# Designing a minibinder against UPF0235 protein NPH_5745

The target was UPF0235 protein NPH_5745, from Bacteria.

Target sequence: MPAQKKDAGVVIRVKVLPRSSRTEIVGKTDGIYRIKLTAPPVEGKANKALINFLAKKTGSPKQKIRIVKGEQSRNKTIRIENLSSDDILKYLNEE

Starting minibinder: MVKIYYSSEYYYSESSEKLKNVDEEKLKELLKKAREEYGDKPIYVVLDKDEGEFYLSIYVNIEDDDFAEGDLKEFAEKNGLTELIKEFEKLFQ

Folding the sequences together gives this model.
Amino acid sequence: MPAQKKDAGVVIRVKVLPRSSRTEIVGKTDGIYRIKLTAPPVEGKANKALINFLAKKTGSPKQKIRIVKGEQSRNKTIRIENLSSDDILKYLNEE
Amino acid sequence: MVKIYYSSEYYYSESSEKLKNVDEEKLKELLKKAREEYGDKPIYVVLDKDEGEFYLSIYVNIEDDDFAEGDLKEFAEKNGLTELIKEFEKLFQ
Repeated sequence: MPAQKKDAGVVIRVKVLPRSSRTEIVGKTDGIYRIKLTAPPVEGKANKALINFLAKKTGSPKQKIRIVKGEQSRNKTIRIENLSSDDILKYLNEE
Repeated sequence: MVKIYYSSEYYYSESSEKLKNVDEEKLKELLKKAREEYGDKPIYVVLDKDEGEFYLSIYVNIEDDDFAEGDLKEFAEKNGLTELIKEFEKLFQ
């Protein structure tokens, strides 16, 4: 049987905003999701919180969510495996 | 345990030698007051400047990925350490 090749998933861009009383998506500008976190931006804690938040929002396992660019930056590029662009719009832009 | 981090533009935090120019006695008092208020929970004091704005915060690690964030300026004021805040802000100049 031929090996199943699946597209690598979806790539999204995120800007992590400072200071918030709760973790939330607060908007989207020019294709960049603006997300506030409650975790401090030290020792990988904010990155872990971001991955956990996206996992909850999309229903994806944490292991399928990776920060592929901007690990030490507020501006991050994130890959979510086995998720389509339409799925991302549905999960992150819900009304 | 109380750690103090200097963060600019969300950089990975490190023990900053910039704190050597801060009044040592006020700094020790801040750490003492934080320990008295929050006990044995890990505490992170974060001195952050982002897009020209200061975000001086005190975080308490409730457990694992659960944190409570407080305003460091408010914490310092209630503990008589308002001048320390001015010293922290000067670190970015």

All structures and effects described here came from computation and were not measured by experiment.

## The Lys15 side and the Ala39–Pro40 loop

The first step combined Glu51Gln and Leu56Ala. Binder Glu51 had formed a salt bridge with target Lys15, while Leu56 only grazed target Arg19. The pair was predicted to be damaging, and the starting design remained the template. The complex could not be modelled reliably. Glutamine lacks the charge for a salt bridge, a plausible cause, although the alanine may have contributed.

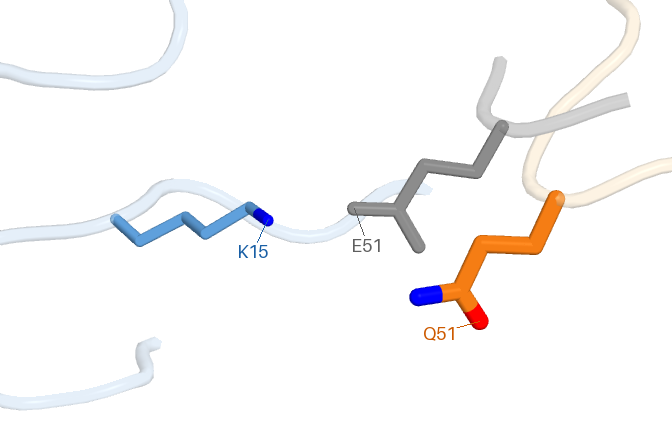
Glu51Gln beside target Lys15, with the old side chain gray, the new one orange and target residues blue. Only one of the repeated predictions is pictured each time, with dashes for its possible hydrogen bonds; the discussion ignores those that don't recur across predictions.

Asp50Ser and Phe67Val altered an aspartate that paired with target Arg74 and a ring that rested on target Ala39, Pro40 and Lys45. The prediction was that they were damaging. No dependable binding mode emerged, perhaps because a charge pair and a broad nonpolar contact were removed together.

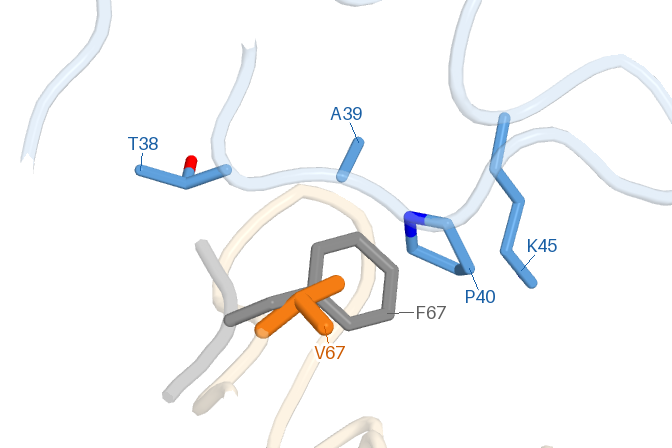
Phe67Val with target Thr38, Ala39, Pro40 and Lys45.

Ser57Trp came with Phe67Glu, replacing a serine at the edge of target Arg19 and the same ring over Ala39 and Pro40. This step was also predicted to be damaging, leaving the binder's placement uncertain. A carboxylate probably suits that nonpolar patch poorly, and the tryptophan may have crowded Arg19.

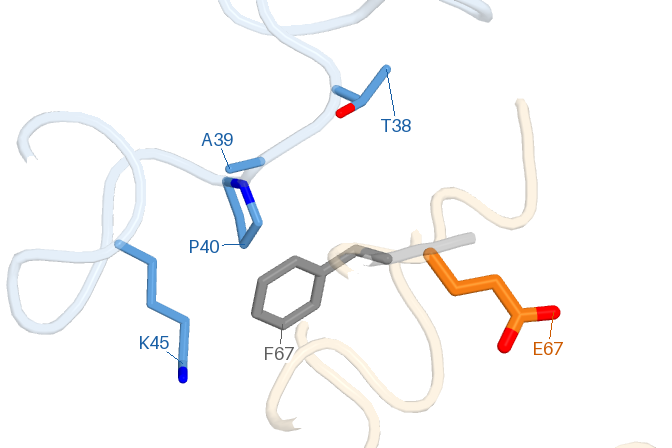
Phe67Glu with target Thr38, Ala39, Pro40 and Lys45.

## Around target Arg19 and Arg74

Tyr10Asp and Tyr55Glu exchanged two rings for acids. Binder Tyr10 had brushed target residues 72–74, and Tyr55 had lain against target Pro18 and Arg19. The substitutions were predicted to be tolerated, without an advantage, so the template was unchanged. Asp10 hydrogen-bonded to target Ser73, Arg74 and Asn75, while Glu55 kept the Pro18 contact and formed a salt bridge with Arg19. These polar gains may have been offset by lost packing, including that of binder Tyr44 on target Lys45.

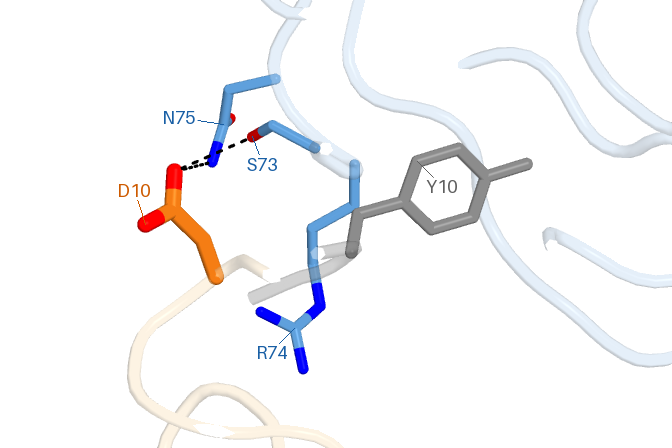
Tyr10Asp with target Ser73, Arg74 and Asn75, the old binder laid onto the new pose.

Next were Tyr12Phe and Glu69Pro. The tyrosine had made glancing contact with target Glu43 and Gln72, and the glutamate had leaned on target Arg19. Together they were predicted to be advantageous and entered the template. Phe12 settled against target Pro41 and Val42, Pro69 touched both Arg19 and Thr38, and binder Ser57 also packed against Arg19. Closer nonpolar contact was a likely reason, though neither substitution was tested alone.

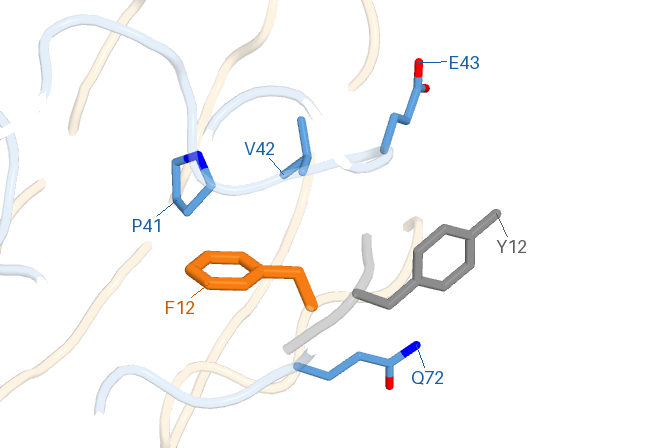
Tyr12Phe with target Pro41, Val42, Glu43 and Gln72.

Ser15Glu and Asn61Gln changed two binder residues that had no consistent contact with the target. This pair, too, was predicted to be advantageous and was carried forward. Glu15 stayed clear of the target, and Gln61 barely reached its Lys45. Elsewhere, binder Asp48 and Asp50 gained salt bridges to Arg19, while packing on Pro18 was lost. The new side chains' own contacts did not explain the gain.

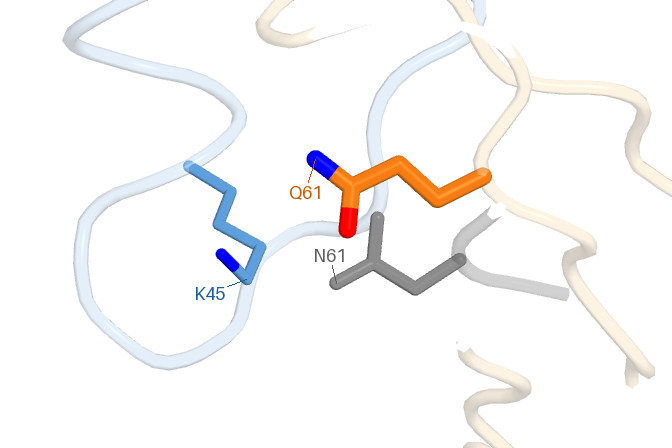
Asn61Gln near target Lys45.

Tyr10Arg was paired with Leu56Pro. In this template, Tyr10 lay against target Pro18, Pro41, Ser73 and Arg74, whereas Leu56 made no lasting contact. The step was predicted to be advantageous, and both substitutions joined the template. Arg10 left the interface, but the backbone at Pro56 hydrogen-bonded to target Arg19. Binder Asp48 and Asp50 gave up their Arg19 bridges, and Asp50 engaged target Lys15 and Pro18 instead. Proline may have held the backbone in a useful shape, or removing the tyrosine may have let the surfaces resettle.

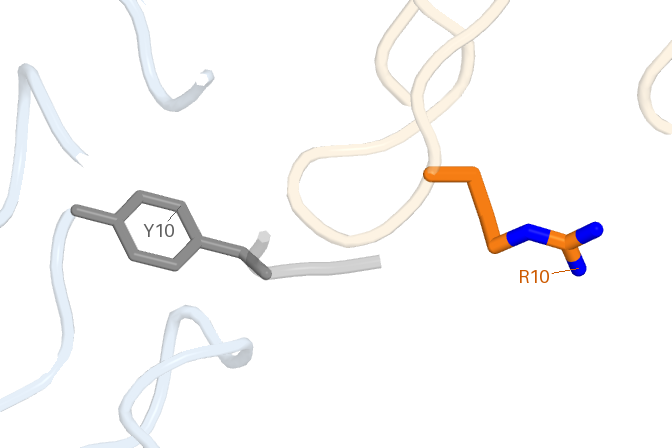
Tyr10Arg, with the old binder laid onto the new pose and no target residue close enough to draw.

## The Pro40–Glu43 loop and the Arg19 contacts

Tyr5Arg and Asp71Asn affected separate patches. Binder Tyr5 had covered target Val42 and Glu43, hydrogen-bonding to the latter, and Asp71 had formed a salt bridge with target Arg19. The combination was predicted to be severely damaging. Arg5 retained only Val42, forming no bridge to Glu43, and Asn71 lost contact altogether. Binder Asp48 and Asp50 turned to Arg19, but apparently could not make up for these losses.

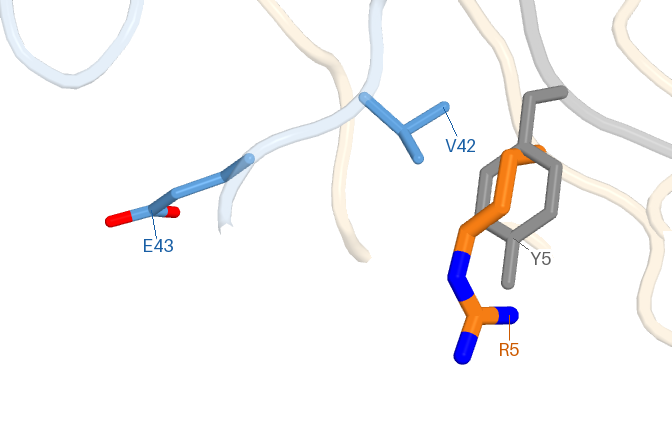
Tyr5Arg with target Val42 and Glu43.

Gly70Ser and Thr82Glu followed. The glycine backbone had hydrogen-bonded to target Arg19, while the helical threonine was away from the interface. They were predicted to be tolerated but were not adopted. Ser70 only skimmed Arg19, and Glu82 stayed remote. A new backbone hydrogen bond between binder Ser8 and target Arg74 may have balanced the lost one.

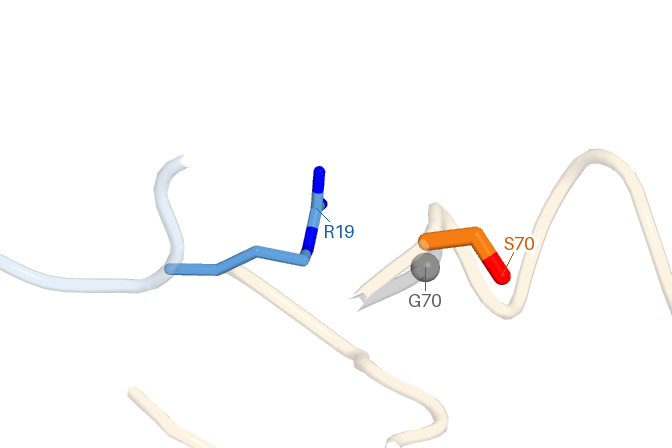
Gly70Ser beside target Arg19.

Asp50Glu and Tyr59Trp enlarged two contact residues. Asp50 had bridged target Lys15 and Arg74 while touching Pro18, and Tyr59 had spanned target Arg19 and residues 38–41. Though conservative, the changes were predicted to be highly damaging. Glu50 kept its salt bridges but left Pro18, and Trp59 lost Pro41. Binder Pro56 and Ser57 also lost their hydrogen bonds to Arg19, suggesting that the added bulk disturbed a close fit.

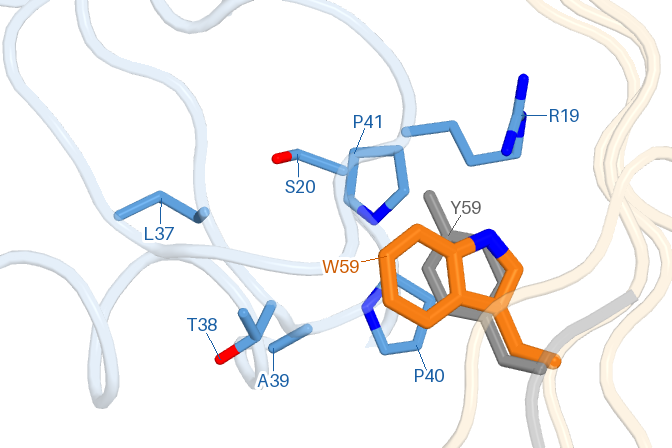
Tyr59Trp with target Arg19, Ser20 and Leu37 through Pro41.

Tyr44Phe accompanied Pro56Lys. Binder Tyr44 had sat against target Pro40, Val42 and Lys45, and Pro56 had offered its backbone to Arg19. The modelled effect was damaging. Both replacements preserved those contacts, and only the packing of binder Pro69 on target Ser20 disappeared, so the contacts explained little. Lost rigidity, or a positive charge near Arg19, could have been responsible.

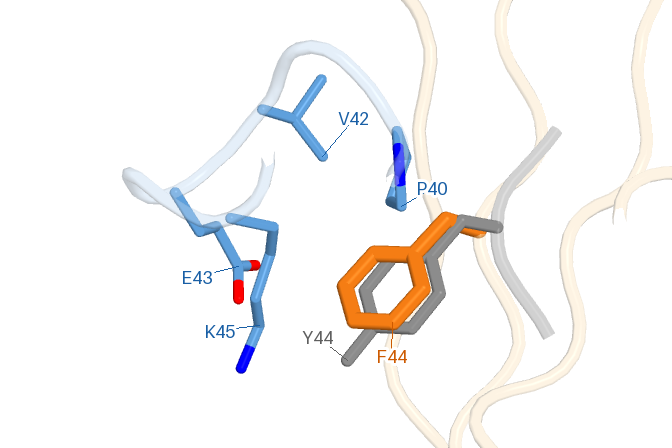
Tyr44Phe with target Pro40, Val42, Glu43 and Lys45.

## The surface between target Lys15, Pro18 and Arg74

Lys49Ala and Tyr55Ala trimmed a lysine on the fringe of target Arg74 and a tyrosine resting on target Pro18. Predicted to be severely damaging, the step yielded no trustworthy complex. The earlier Glu55 had still reached Pro18, so position 55 may have needed a side chain long enough to do so, without requiring a ring. Lys49Ala could also have mattered.

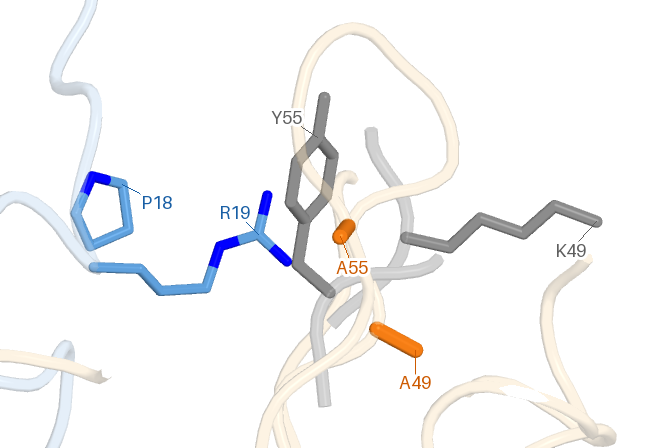
Tyr55Ala and Lys49Ala with target Pro18 and Arg19.

In Ser8Pro and Asp50Ala, the serine had been marginally in contact with target Arg74, whereas the aspartate had paired with both Lys15 and Arg74. The result was predicted to be damaging. Pro8 made no stable contact, and Ala50 merely brushed Pro18 and Arg74. Losing the salt bridges was the likeliest cause, although Glu50 had shown that keeping them was no guarantee.

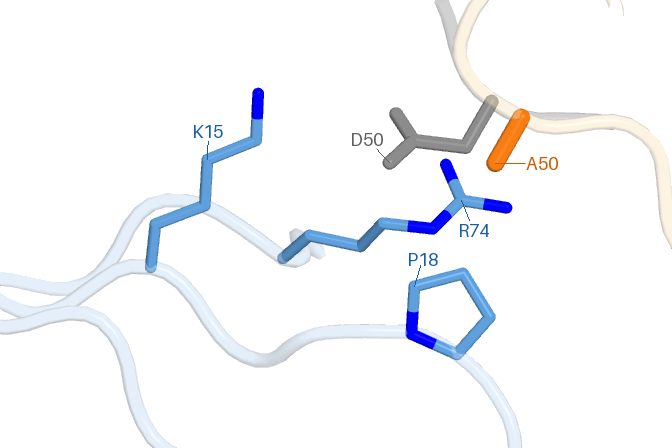
Asp50Ala with target Lys15, Pro18 and Arg74.

Val46Tyr and Tyr55Trp put larger side chains where the binder met target Pro41 and Pro18, respectively. They were predicted to be strongly damaging. Tyr46 added a contact with target Val42, but Trp55 left Pro18 and scarcely touched Arg19, and binder Asp50 also lost Pro18. The bigger rings may have propped the surfaces apart.

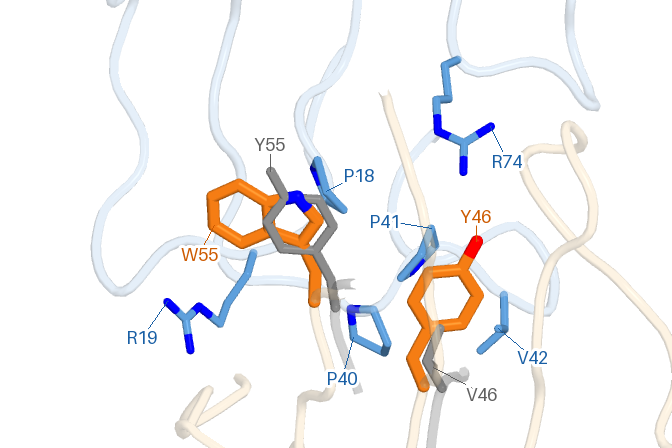
Val46Tyr and Tyr55Trp with target Pro18, Arg19, Pro40, Pro41, Val42 and Arg74.

## The aromatic contacts and their charged neighbours

Tyr59Glu and Phe67Met replaced two rings that shared target Ala39 and Pro40, with Tyr59 also reaching Arg19, Thr38 and Pro41, and Phe67 reaching Lys45. The prediction was heavily damaging, and no convincing arrangement of the chains remained. An acid and a flexible methionine probably could not reproduce the flat cover over this loop.

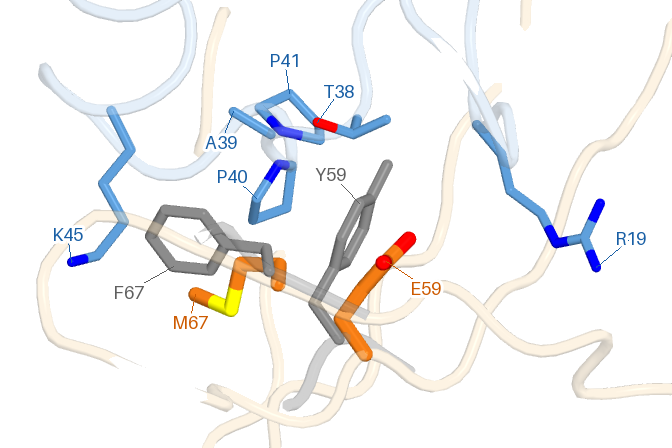
Tyr59Glu and Phe67Met with target Arg19, Thr38 through Pro41, and Lys45.

Tyr5Phe and Glu51Leu removed a hydroxyl that hydrogen-bonded to target Glu43 and an acid that paired with target Lys15. This step was predicted to be damaging. Phe5 still packed on Val42 and Glu43 but lacked the hydrogen bond, and Leu51 hardly met Lys15. New contacts from binder Arg10 and Phe12 to target residues 72–74 apparently did not compensate.

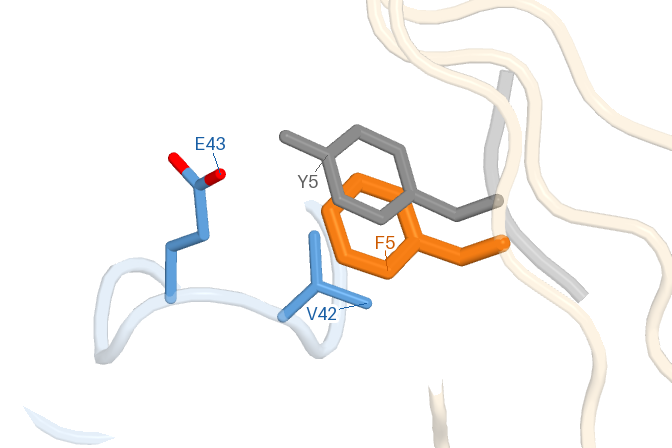
Tyr5Phe with target Val42 and Glu43.

Asp50Thr and Glu51Pro changed both acids facing target Lys15, one of which also held Arg74. They were predicted to be very damaging. Thr50 kept a faint contact with Arg74, Pro51 kept none, and binder Gly70 lost its hydrogen bond to Arg19. Lys15 was left without a partner, which probably contributed, and proline may also have distorted the binder's loop.

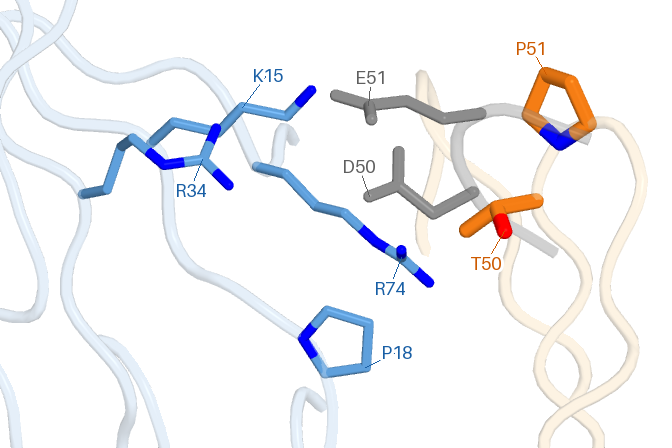
Asp50Thr and Glu51Pro with target Lys15, Pro18, Arg34 and Arg74.

Val46Ala and Asp71Ser shortened the residues contacting target Pro41 and Arg19, respectively. The pair was predicted to be severely damaging. Ala46 still touched Pro41, but Ser71 lost Arg19, as did the hydrogen bonds from binder Pro56 and Ser57. Together with the Asn71 result, this suggested that the aspartate helped position Arg19 for its other partners.

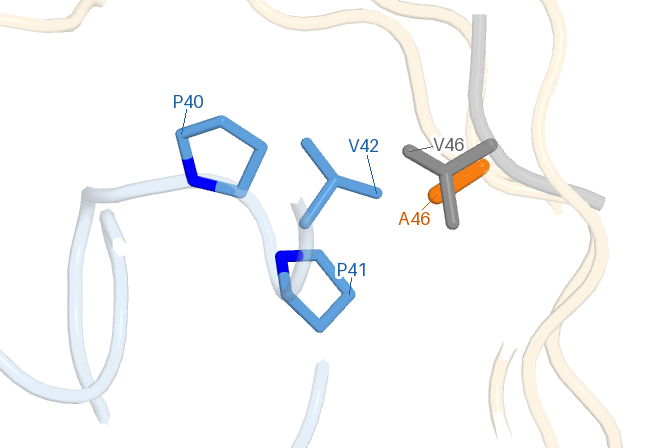
Val46Ala with target Pro40, Pro41 and Val42.

## The edge near target Gln72

Glu9Arg and Tyr11Glu altered a binder loop residue without steady contacts and a tyrosine that grazed target Gln72. They were predicted to be damaging. Arg9 stayed unengaged, and Glu11 lightly touched Gln72 and Ser73. Binder Arg10 and Phe12 gained backbone hydrogen bonds there, while Asp50 lost target Pro18. These mixed shifts gave no clear explanation.

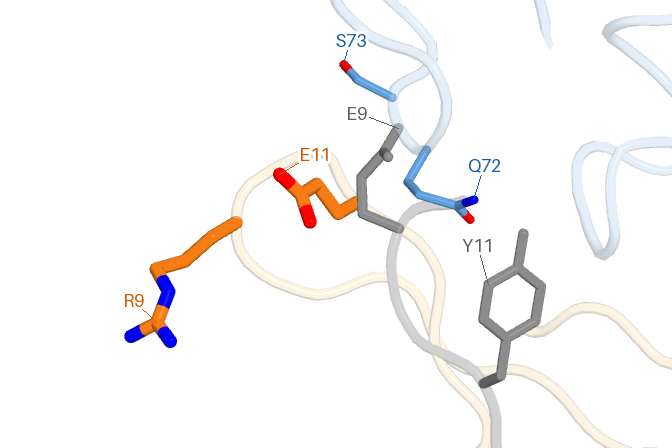
Tyr11Glu and Glu9Arg with target Gln72 and Ser73, the old binder laid onto the new pose.

## What the target favored

The best design carried Tyr10Arg, Tyr12Phe, Ser15Glu, Leu56Pro, Asn61Gln and Glu69Pro. Together these were predicted to be strongly advantageous relative to the start, and the interface was modelled with confidence.

Final minibinder: MVKIYYSSERYFSEESEKLKNVDEEKLKELLKKAREEYGDKPIYVVLDKDEGEFYPSIYVQIEDDDFAPGDLKEFAEKNGLTELIKEFEKLFQ

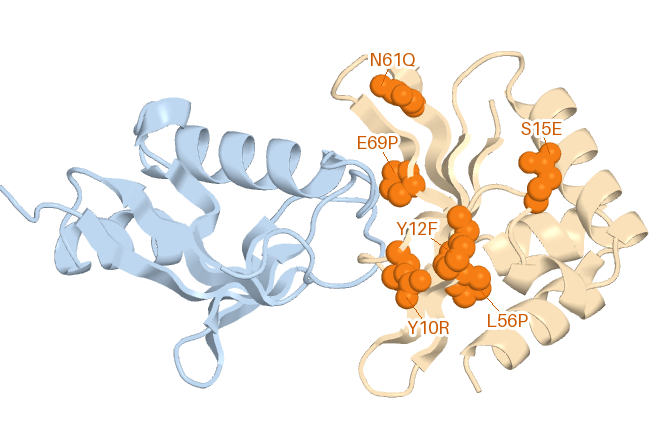
The final complex, with the target pale blue, the binder pale orange and side chains that differ from the start as orange spheres.

Because substitutions came in pairs, individual preferences remained inferences. The predictions favored binder acids facing the target's basic residues: Asp48 and Asp50 at Arg74, Asp50 and Glu51 at Lys15, and Asp71 at Arg19. Arg19 was further held by binder Pro56, Ser57, Pro69 and Gly70. Over the target's Ala39–Val42 loop, they favored the aromatic Tyr44, Tyr59 and Phe67 beside a compact Val46, with Tyr5 hydrogen-bonding to target Glu43. Target Pro18 suited tyrosine at binder position 55, although glutamate was tolerated in one pairing. Binder Lys3 and Asp65 paired with target Glu43 and Lys48 but were never varied.

The predictions disfavored neutralizing binder positions 50, 51 or 71, removing the rings at 59 and 67, and adding bulk at 46, 50, 55 or 59. Extra hydrogen bonds along target residues 72–75 never came with a net gain. The favored designs kept their existing acids and central rings, and placed prolines beside target Arg19.